# Designing a minibinder against an Altiarchaeales CN hydrolase domain

Our target is a CN hydrolase domain-containing protein from unclassified Candidatus Altiarchaeales.

The target sequence, possibly a single domain of the protein: MKVGVIESTPIRLDYMNGDFEKAEDLLRKENINIIYRTVATIEPYHGTIFVDKPQGDSAKKVIGKNKIKIYRQKPFF

The starting minibinder: SLLEEFRKQEGKWDGILIEDEGNEYDAMAARSGGIIYISLYLYKKQRLILVRVDPNEPNDESLLSEDERKIVRRVVKKAKALQ

The two are predicted to dock like this:
Amino acid sequence: MKVGVIESTPIRLDYMNGDFEKAEDLLRKENINIIYRTVATIEPYHGTIFVDKPQGDSAKKVIGKNKIKIYRQKPFF
Amino acid sequence: SLLEEFRKQEGKWDGILIEDEGNEYDAMAARSGGIIYISLYLYKKQRLILVRVDPNEPNDESLLSEDERKIVRRVVKKAKALQ
Repeated sequence: MKVGVIESTPIRLDYMNGDFEKAEDLLRKENINIIYRTVATIEPYHGTIFVDKPQGDSAKKVIGKNKIKIYRQKPFF
Repeated sequence: SLLEEFRKQEGKWDGILIEDEGNEYDAMAARSGGIIYISLYLYKKQRLILVRVDPNEPNDESLLSEDERKIVRRVVKKAKALQ
């Protein structure tokens, strides 16, 4: 097996209502680096944006300021 | 890189949740072309661990601590069993 290790902050969002895409656009506008994304294909249809760990608090603040709900990371979906 | 390989799989995750009784990680596994792709987030260490399991490649866990190797090996075993 091959392994990659990345320090990051996960941000869990609704995927199907447009919040995920809006959050991505907001983060890019603020020059916040999006490392990786996952999307669940089952209910509750959440996605997770992984950002650089030092930018994690700024990312959550930007998203929350724009009234986008951030879910707890657990459960993963 | 491995991250770029995982990015090519974005939006194609028909991933299976890997259950964690100890609340130590979130993990999802997906299979593509005989290769298992695992994205694993460790809550305590705040680390995203990307694992590619290819039966034809040597095992390289050199970036992981002993505790991380134990978790990853357990997650890989569970991912293989779901197939």

Every structure here is predicted, and every verdict on binding is computed from those structures rather than measured.

## Trial 1: M28->V + P58->E

We begin with M28->V + P58->E, and predicted binding is unchanged. In the binder's first strand, M28 has no consistent partner, and valine only grazes target T38 and V39. Loop position 58 brushes target M1, whether it holds rigid proline or charged glutamate. Neither new side chain finds much to hold, and the starting design remains the current lead.

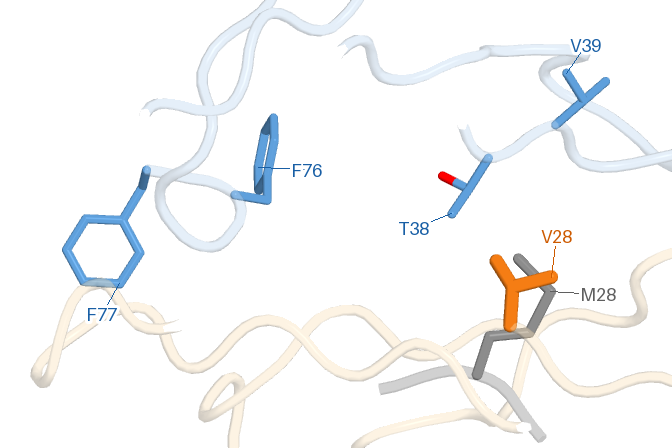
Binder M28->V, with the old side chain in gray, the new one in orange, and target T38, V39, F76 and F77 in blue. Here and below, any dashes link polar atoms that lie close in one sampled model; the text follows the consensus of the predictions, so the two can differ.

## Trial 2: N59->D

Next comes N59->D, which is predicted to be neutral. This binder loop residue hydrogen-bonds to the backbone of target M1. Aspartate, similar in shape but negatively charged, keeps that bond and also rests against M1. The extra contact brings no clear benefit, so we stay with the starting design.

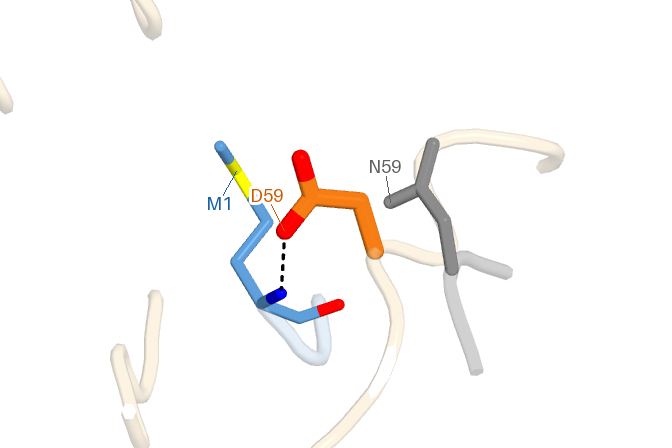
Binder N59->D beside target M1.

## Trial 3: L50->H + V51->M

With L50->H + V51->M, predicted binding is again unchanged. We are now in the binder's third strand, where L50 pairs its backbone with target G4 and leans on target I6 and Y36. Histidine keeps G4 and Y36 but lets go of I6. Position 51 meets target M1 either way, and binder V53 joins it there.

Backbone pairing can survive a change of side chain, which may explain the tolerance. Neither substitution is kept.

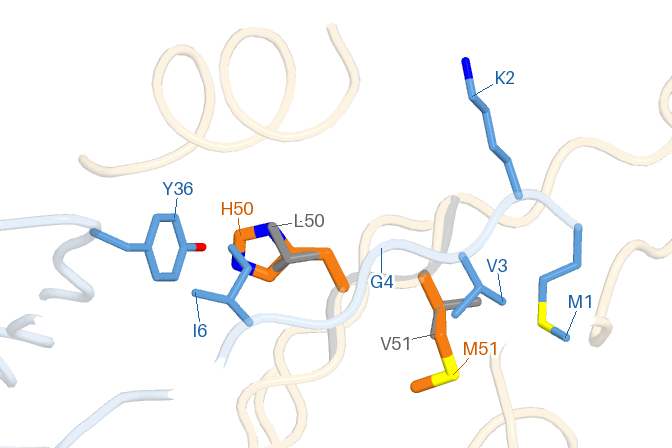
Binder L50->H + V51->M with target M1, K2, V3, G4, I6 and Y36.

## Trial 4: S39->V + N59->D

The pair S39->V + N59->D is computed to be favorable. In the binder's second strand, the small, polar S39 hardly reaches target Y36 and T38, whereas valine settles against the rings of target Y36 and F77. Binder D59 keeps the bond to the backbone of target M1. Elsewhere, binder R7 gains a bond to the backbone of target I34 and binder V76 reaches M1, while binder L3 and L48 lose target I6 and Y36, respectively.

Since N59->D alone is neutral, we can infer that a nonpolar group between those rings helps, though it may need the aspartate alongside it. Both substitutions enter the current lead.

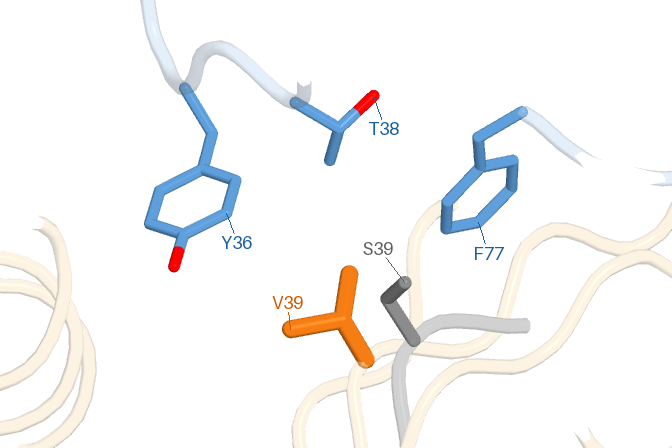
Binder S39->V among target Y36, T38 and F77.

## Trial 5: L63->E + L64->M

Now take L63->E + L64->M, a pair predicted to be neutral. In this binder loop, glutamate preserves the contact of L63 with target V5 and adds a hydrogen bond to its backbone. Methionine lies against target V3, just as L64 does. Binder R47, I49 and V51 also pick up target E7, V5 and V3, respectively.

Notice that a busier interface need not rank higher. We leave this pair behind.

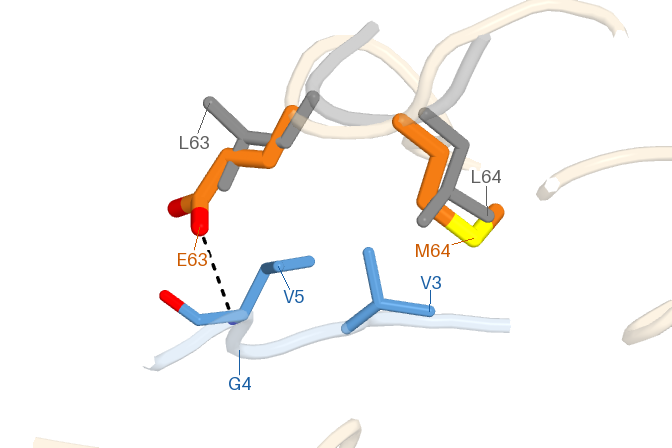
Binder L63->E + L64->M alongside target V3, G4 and V5.

## Trial 6: I18->E

When we make I18->E, predicted binding is improved. Yet neither residue at this loop position keeps in touch with the target. The only shift is at target M1, which gains packing from binder D59 and loses it from binder V76. A charged side chain may suit this loop better than a greasy one, but the contacts do not explain the result. E18 joins the current lead.

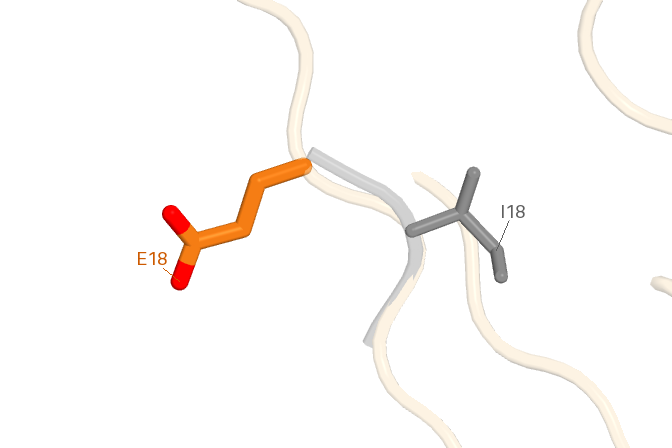
Binder I18->E, with the old binder laid onto the new pose and no target residue near enough to draw.

## Trial 7: E10->I

The substitution E10->I ranks lower than the current lead. From its loop, binder E10 lies against target Y36 and forms a salt bridge with target R37. Isoleucine does neither. Binder W13 and N23 gain contacts with target Y36 and P75, respectively, but these apparently cannot make up for the lost charge pair and packing. We keep the glutamate.

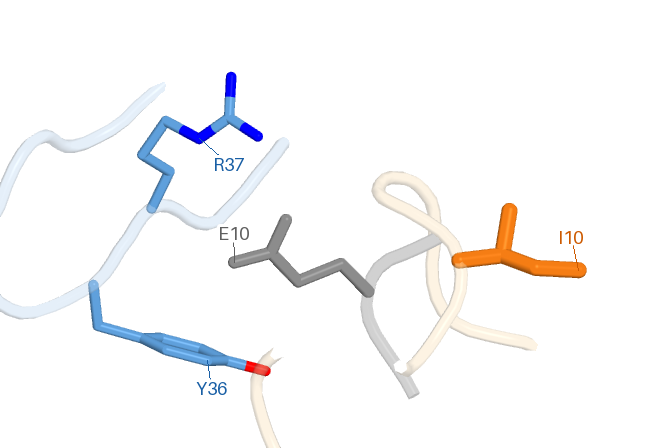
Binder E10->I near target Y36 and R37.

## Trial 8: L3->F

Moving to the first helix, we try L3->F, and it is predicted to be strongly deleterious. Binder L3 touches target I35, and phenylalanine reaches both I35 and target I6. On paper that is a gain, so the contacts leave the drop unexplained. Perhaps the bulky ring fits poorly where the helix meets the target. Leucine stays.

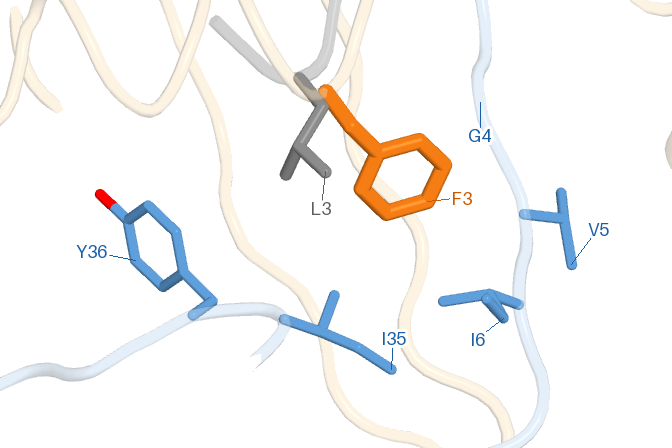
Binder L3->F with target G4, V5, I6, I35 and Y36.

## Trial 9: D59->N + D60->Y

For D59->N + D60->Y, predicted binding is sharply reduced. Both binder loop aspartates hydrogen-bond to the backbone of target M1, D60 through its own backbone. Afterward both bonds are gone: N59 merely rests on M1, and Y60 skims M1 and target V3. Binder V53 gains contact with M1, but binder F6 loses a backbone hydrogen bond to target Y36.

A looser hold on the start of the target chain is a plausible cause, though we cannot divide the blame. Both aspartates remain.

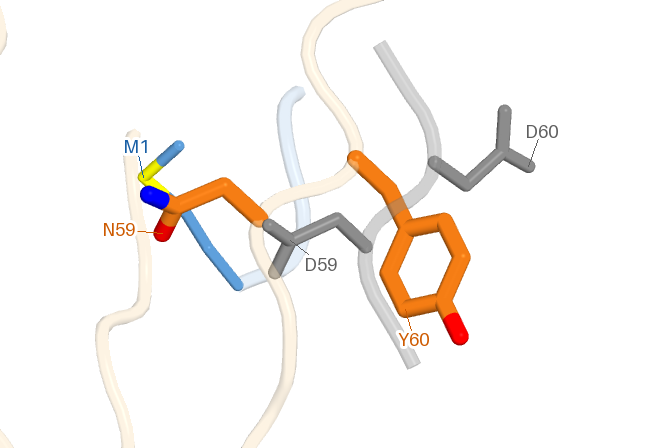
Binder D59->N + D60->Y around target M1.

## Trial 10: D26->M

In the first strand, D26->M is computed to be unfavorable. Binder D26 nestles against target P75 and F76 and hydrogen-bonds to the F76 backbone. Methionine trades all that for contact with target F50. Binder M28 also loses target F77, while binder E10 gains packing with target R37.

A carboxylate is a good partner for a backbone amide, so aspartate probably helps pin the target's tail in place. The current lead stands.

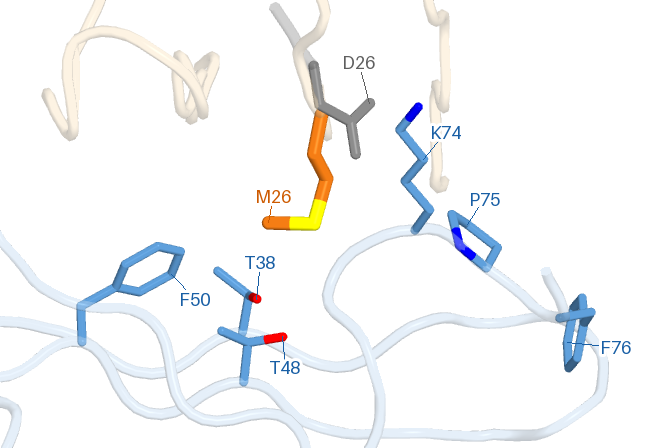
Binder D26->M with target F50, K74, P75 and F76 among the surrounding residues.

## Trial 11: P58->D + D60->N

The design with P58->D + D60->N ranks lower. Where binder P58 only brushes target M1, aspartate makes a backbone hydrogen bond, and position 60 keeps its own bond to M1. Binder E10 and W13 also gain packing with target R37 and Y36, respectively.

Nothing in those contacts accounts for the decline. Losing proline's rigidity or moving a charge along the loop might matter. We adopt neither substitution.

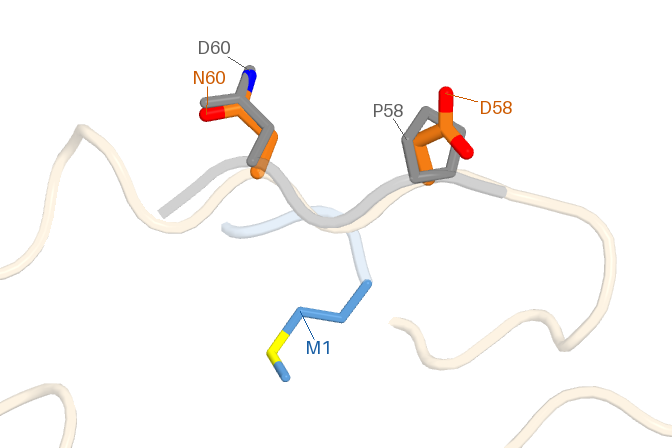
Binder P58->D + D60->N next to target M1.

## Trial 12: A27->D + R52->K

Consider A27->D + R52->K, which is computed to be highly unfavorable. In the third strand, lysine preserves the backbone pairing with target K2, and the close approach of like charges seen with binder R52 disappears. In the first strand, binder A27 has a faint contact with target F76 that aspartate lacks.

Now look next door: binder D26 loses target P75 and its bond to the F76 backbone. Binder D59 also loses packing with target M1. Adjacent negative charges may disturb the grip on the tail, but neither substitution is tested alone. Both are dropped.

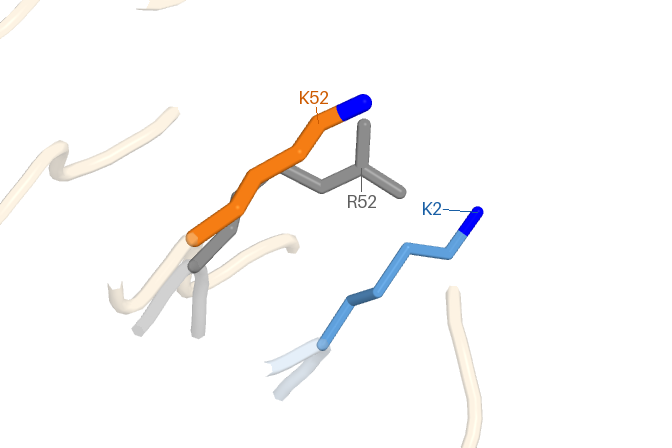
Binder R52->K beside target K2.

## Trial 13: D59->N

What about D59->N by itself? Predicted binding is reduced. Binder D59 bonds to the backbone of target M1 and presses against that residue, while asparagine makes only glancing contact. Aspartate may be drawn to the positive amino terminus of the modelled target chain.

Recall that the opposite substitution is neutral in the starting design, so this preference seems to depend on the rest of the binder. We retain D59.

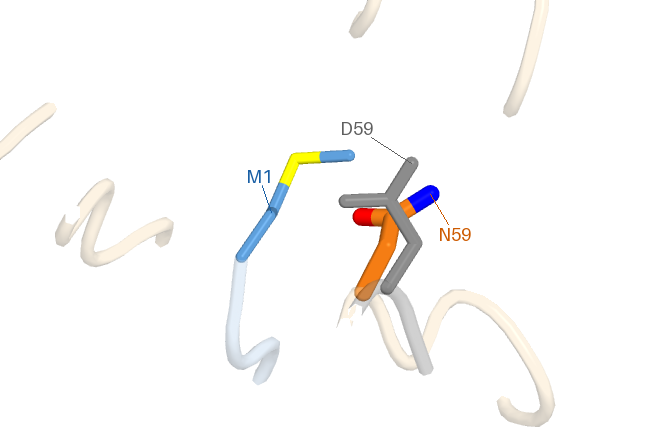
Binder D59->N at target M1.

## Trial 14: L2->I + R47->K

Together, L2->I + R47->K are predicted to be beneficial. Both are conservative, and both keep their partners: position 2 in the first helix lies against target K2 and V3, and position 47 in the third strand against target V5.

The gains appear elsewhere. Binder L3 meets target Y36, while target K74 receives a backbone hydrogen bond from binder N23 and packing from binder Y43. This suggests a subtle reseating of the binder, which we cannot credit to either substitution alone. The pair goes into the current lead.

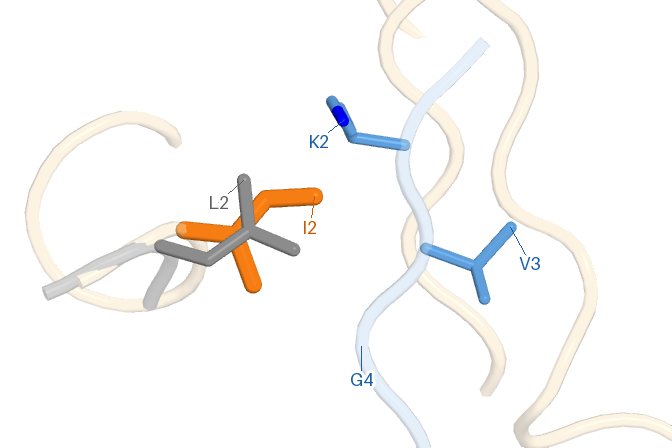
Binder L2->I with target K2, V3 and G4.

## Trial 15: F6->W

With F6->W, the design ranks far lower. Binder F6, in the first helix, sits against target Y36, but tryptophan scarcely reaches it. Although binder L3 gains target I6, several links to the tail disappear: binder N23 loses its bond to target K74, and binder V39 and Y43 lose their packing and hydrogen bond, respectively, with target F77. The larger ring may shift the fit well beyond its own site. Phenylalanine stays.

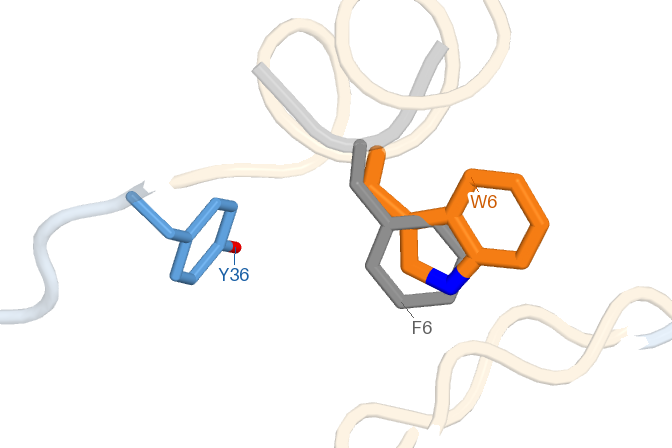
Binder F6->W beside target Y36.

## Trial 16: D26->K + V39->Q

We turn to D26->K + V39->Q, and predicted binding is greatly reduced. In the current lead, D26 contacts target P75, F76 and F77 and bonds to the F76 backbone. Lysine, longer and opposite in charge, finds no lasting partner. Glutamine at binder position 39 stays against target Y36 and hydrogen-bonds to it and to target T38, but gives up F77.

Binder L17, N23 and M28 lose tail contacts too. The new bonds, and gains at target I6 and R37, seem a poor exchange for the tail, though the two effects cannot be separated here. Neither substitution is carried forward.

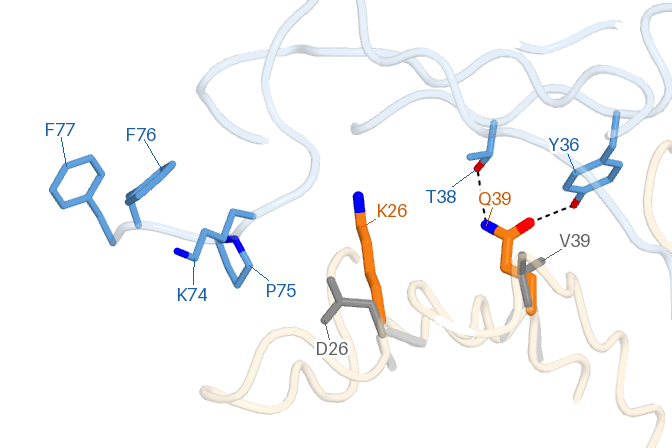
Binder D26->K + V39->Q with target Y36, T38, K74, P75, F76 and F77.

## Trial 17: D26->Q

The substitution D26->Q is predicted to be deleterious. Glutamine is polar, but uncharged and longer than aspartate. It hydrogen-bonds to target Q73 in place of the contacts with P75 through F77. Binder L3, L17 and N23 lose their links to target Y36, F76 and K74, respectively.

Binder E10 gains a salt bridge with target R37, and binder E18 reaches target A40 and T41, apparently without making up the difference. Polarity alone seems insufficient, and we keep D26.

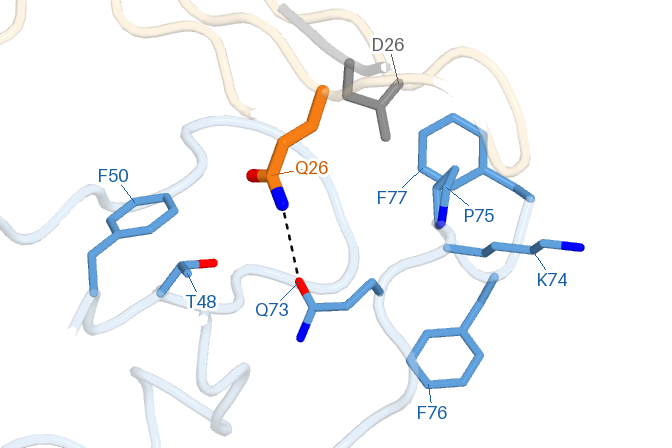
Binder D26->Q with target T48, F50 and Q73 through F77.

## Trial 18: D26->L

Now D26->L, which is computed to be strongly unfavorable. Leucine branches much as aspartate does, but its side chain cannot hydrogen-bond, and it makes no sustained contact with the target. Binder L3, L17 and N23 suffer the same losses as with glutamine, while binder E10 gains target Y36 and R37 and binder E18 gains target A40.

Methionine, lysine, glutamine and leucine all forfeit the bond to target F76, which suggests that this site needs both the short reach and the carboxylate of aspartate. D26 stays.

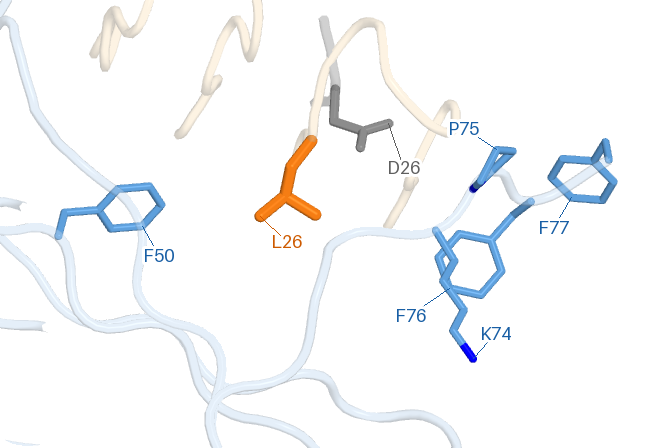
Binder D26->L with target F50, K74, P75, F76 and F77.

## The final design

The best design overall comes from trial 14. It carries L2->I + I18->E + S39->V + R47->K + N59->D, ranks far higher than the start, and has a confidently predicted interface.

Its sequence: SILEEFRKQEGKWDGILEEDEGNEYDAMAARSGGIIYIVLYLYKKQKLILVRVDPNEPDDESLLSEDERKIVRRVVKKAKALQ

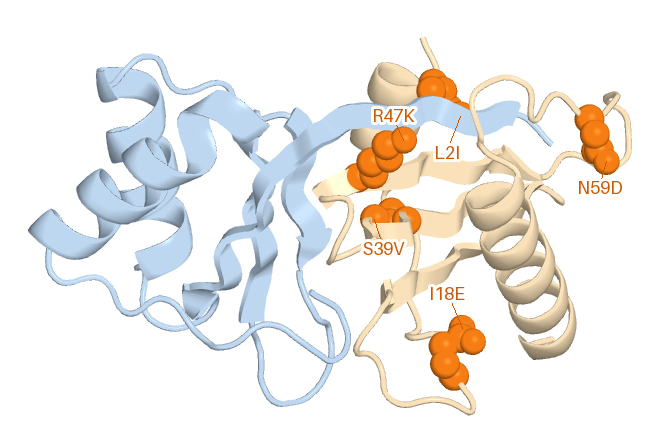
The whole final complex, with the target in pale blue, the binder in pale orange, and side chains that differ from the start as orange spheres.

## What this target wants from a binder

So what do the predictions favor? First, they favor a strand paired with the target's opening stretch: binder Q46, L48, L50 and R52 bond backbone to backbone with target S8, I6, G4 and K2. Some side chains along and beside this strand tolerate change, as at binder positions 50, 51, 63 and 64. The loop holding target M1 does best with aspartates at 59 and 60.

Second, they favor nonpolar side chains of the right size around target I35 and Y36: leucine at binder position 3, phenylalanine at 6 and valine at 39, which also reaches target F77. Third, they favor a hold on the target's tail, centered on binder D26 and supported by L17, N23, M28, Y41 and Y43.

The predictions argue against enlarging binder L3 or F6, swapping E10 for isoleucine, or replacing D26. They also favor glutamate over isoleucine at 18, for reasons the contacts leave open. Above all, they favor keeping both ends of the target chain engaged, since new contacts elsewhere repeatedly fail to compensate for losing them.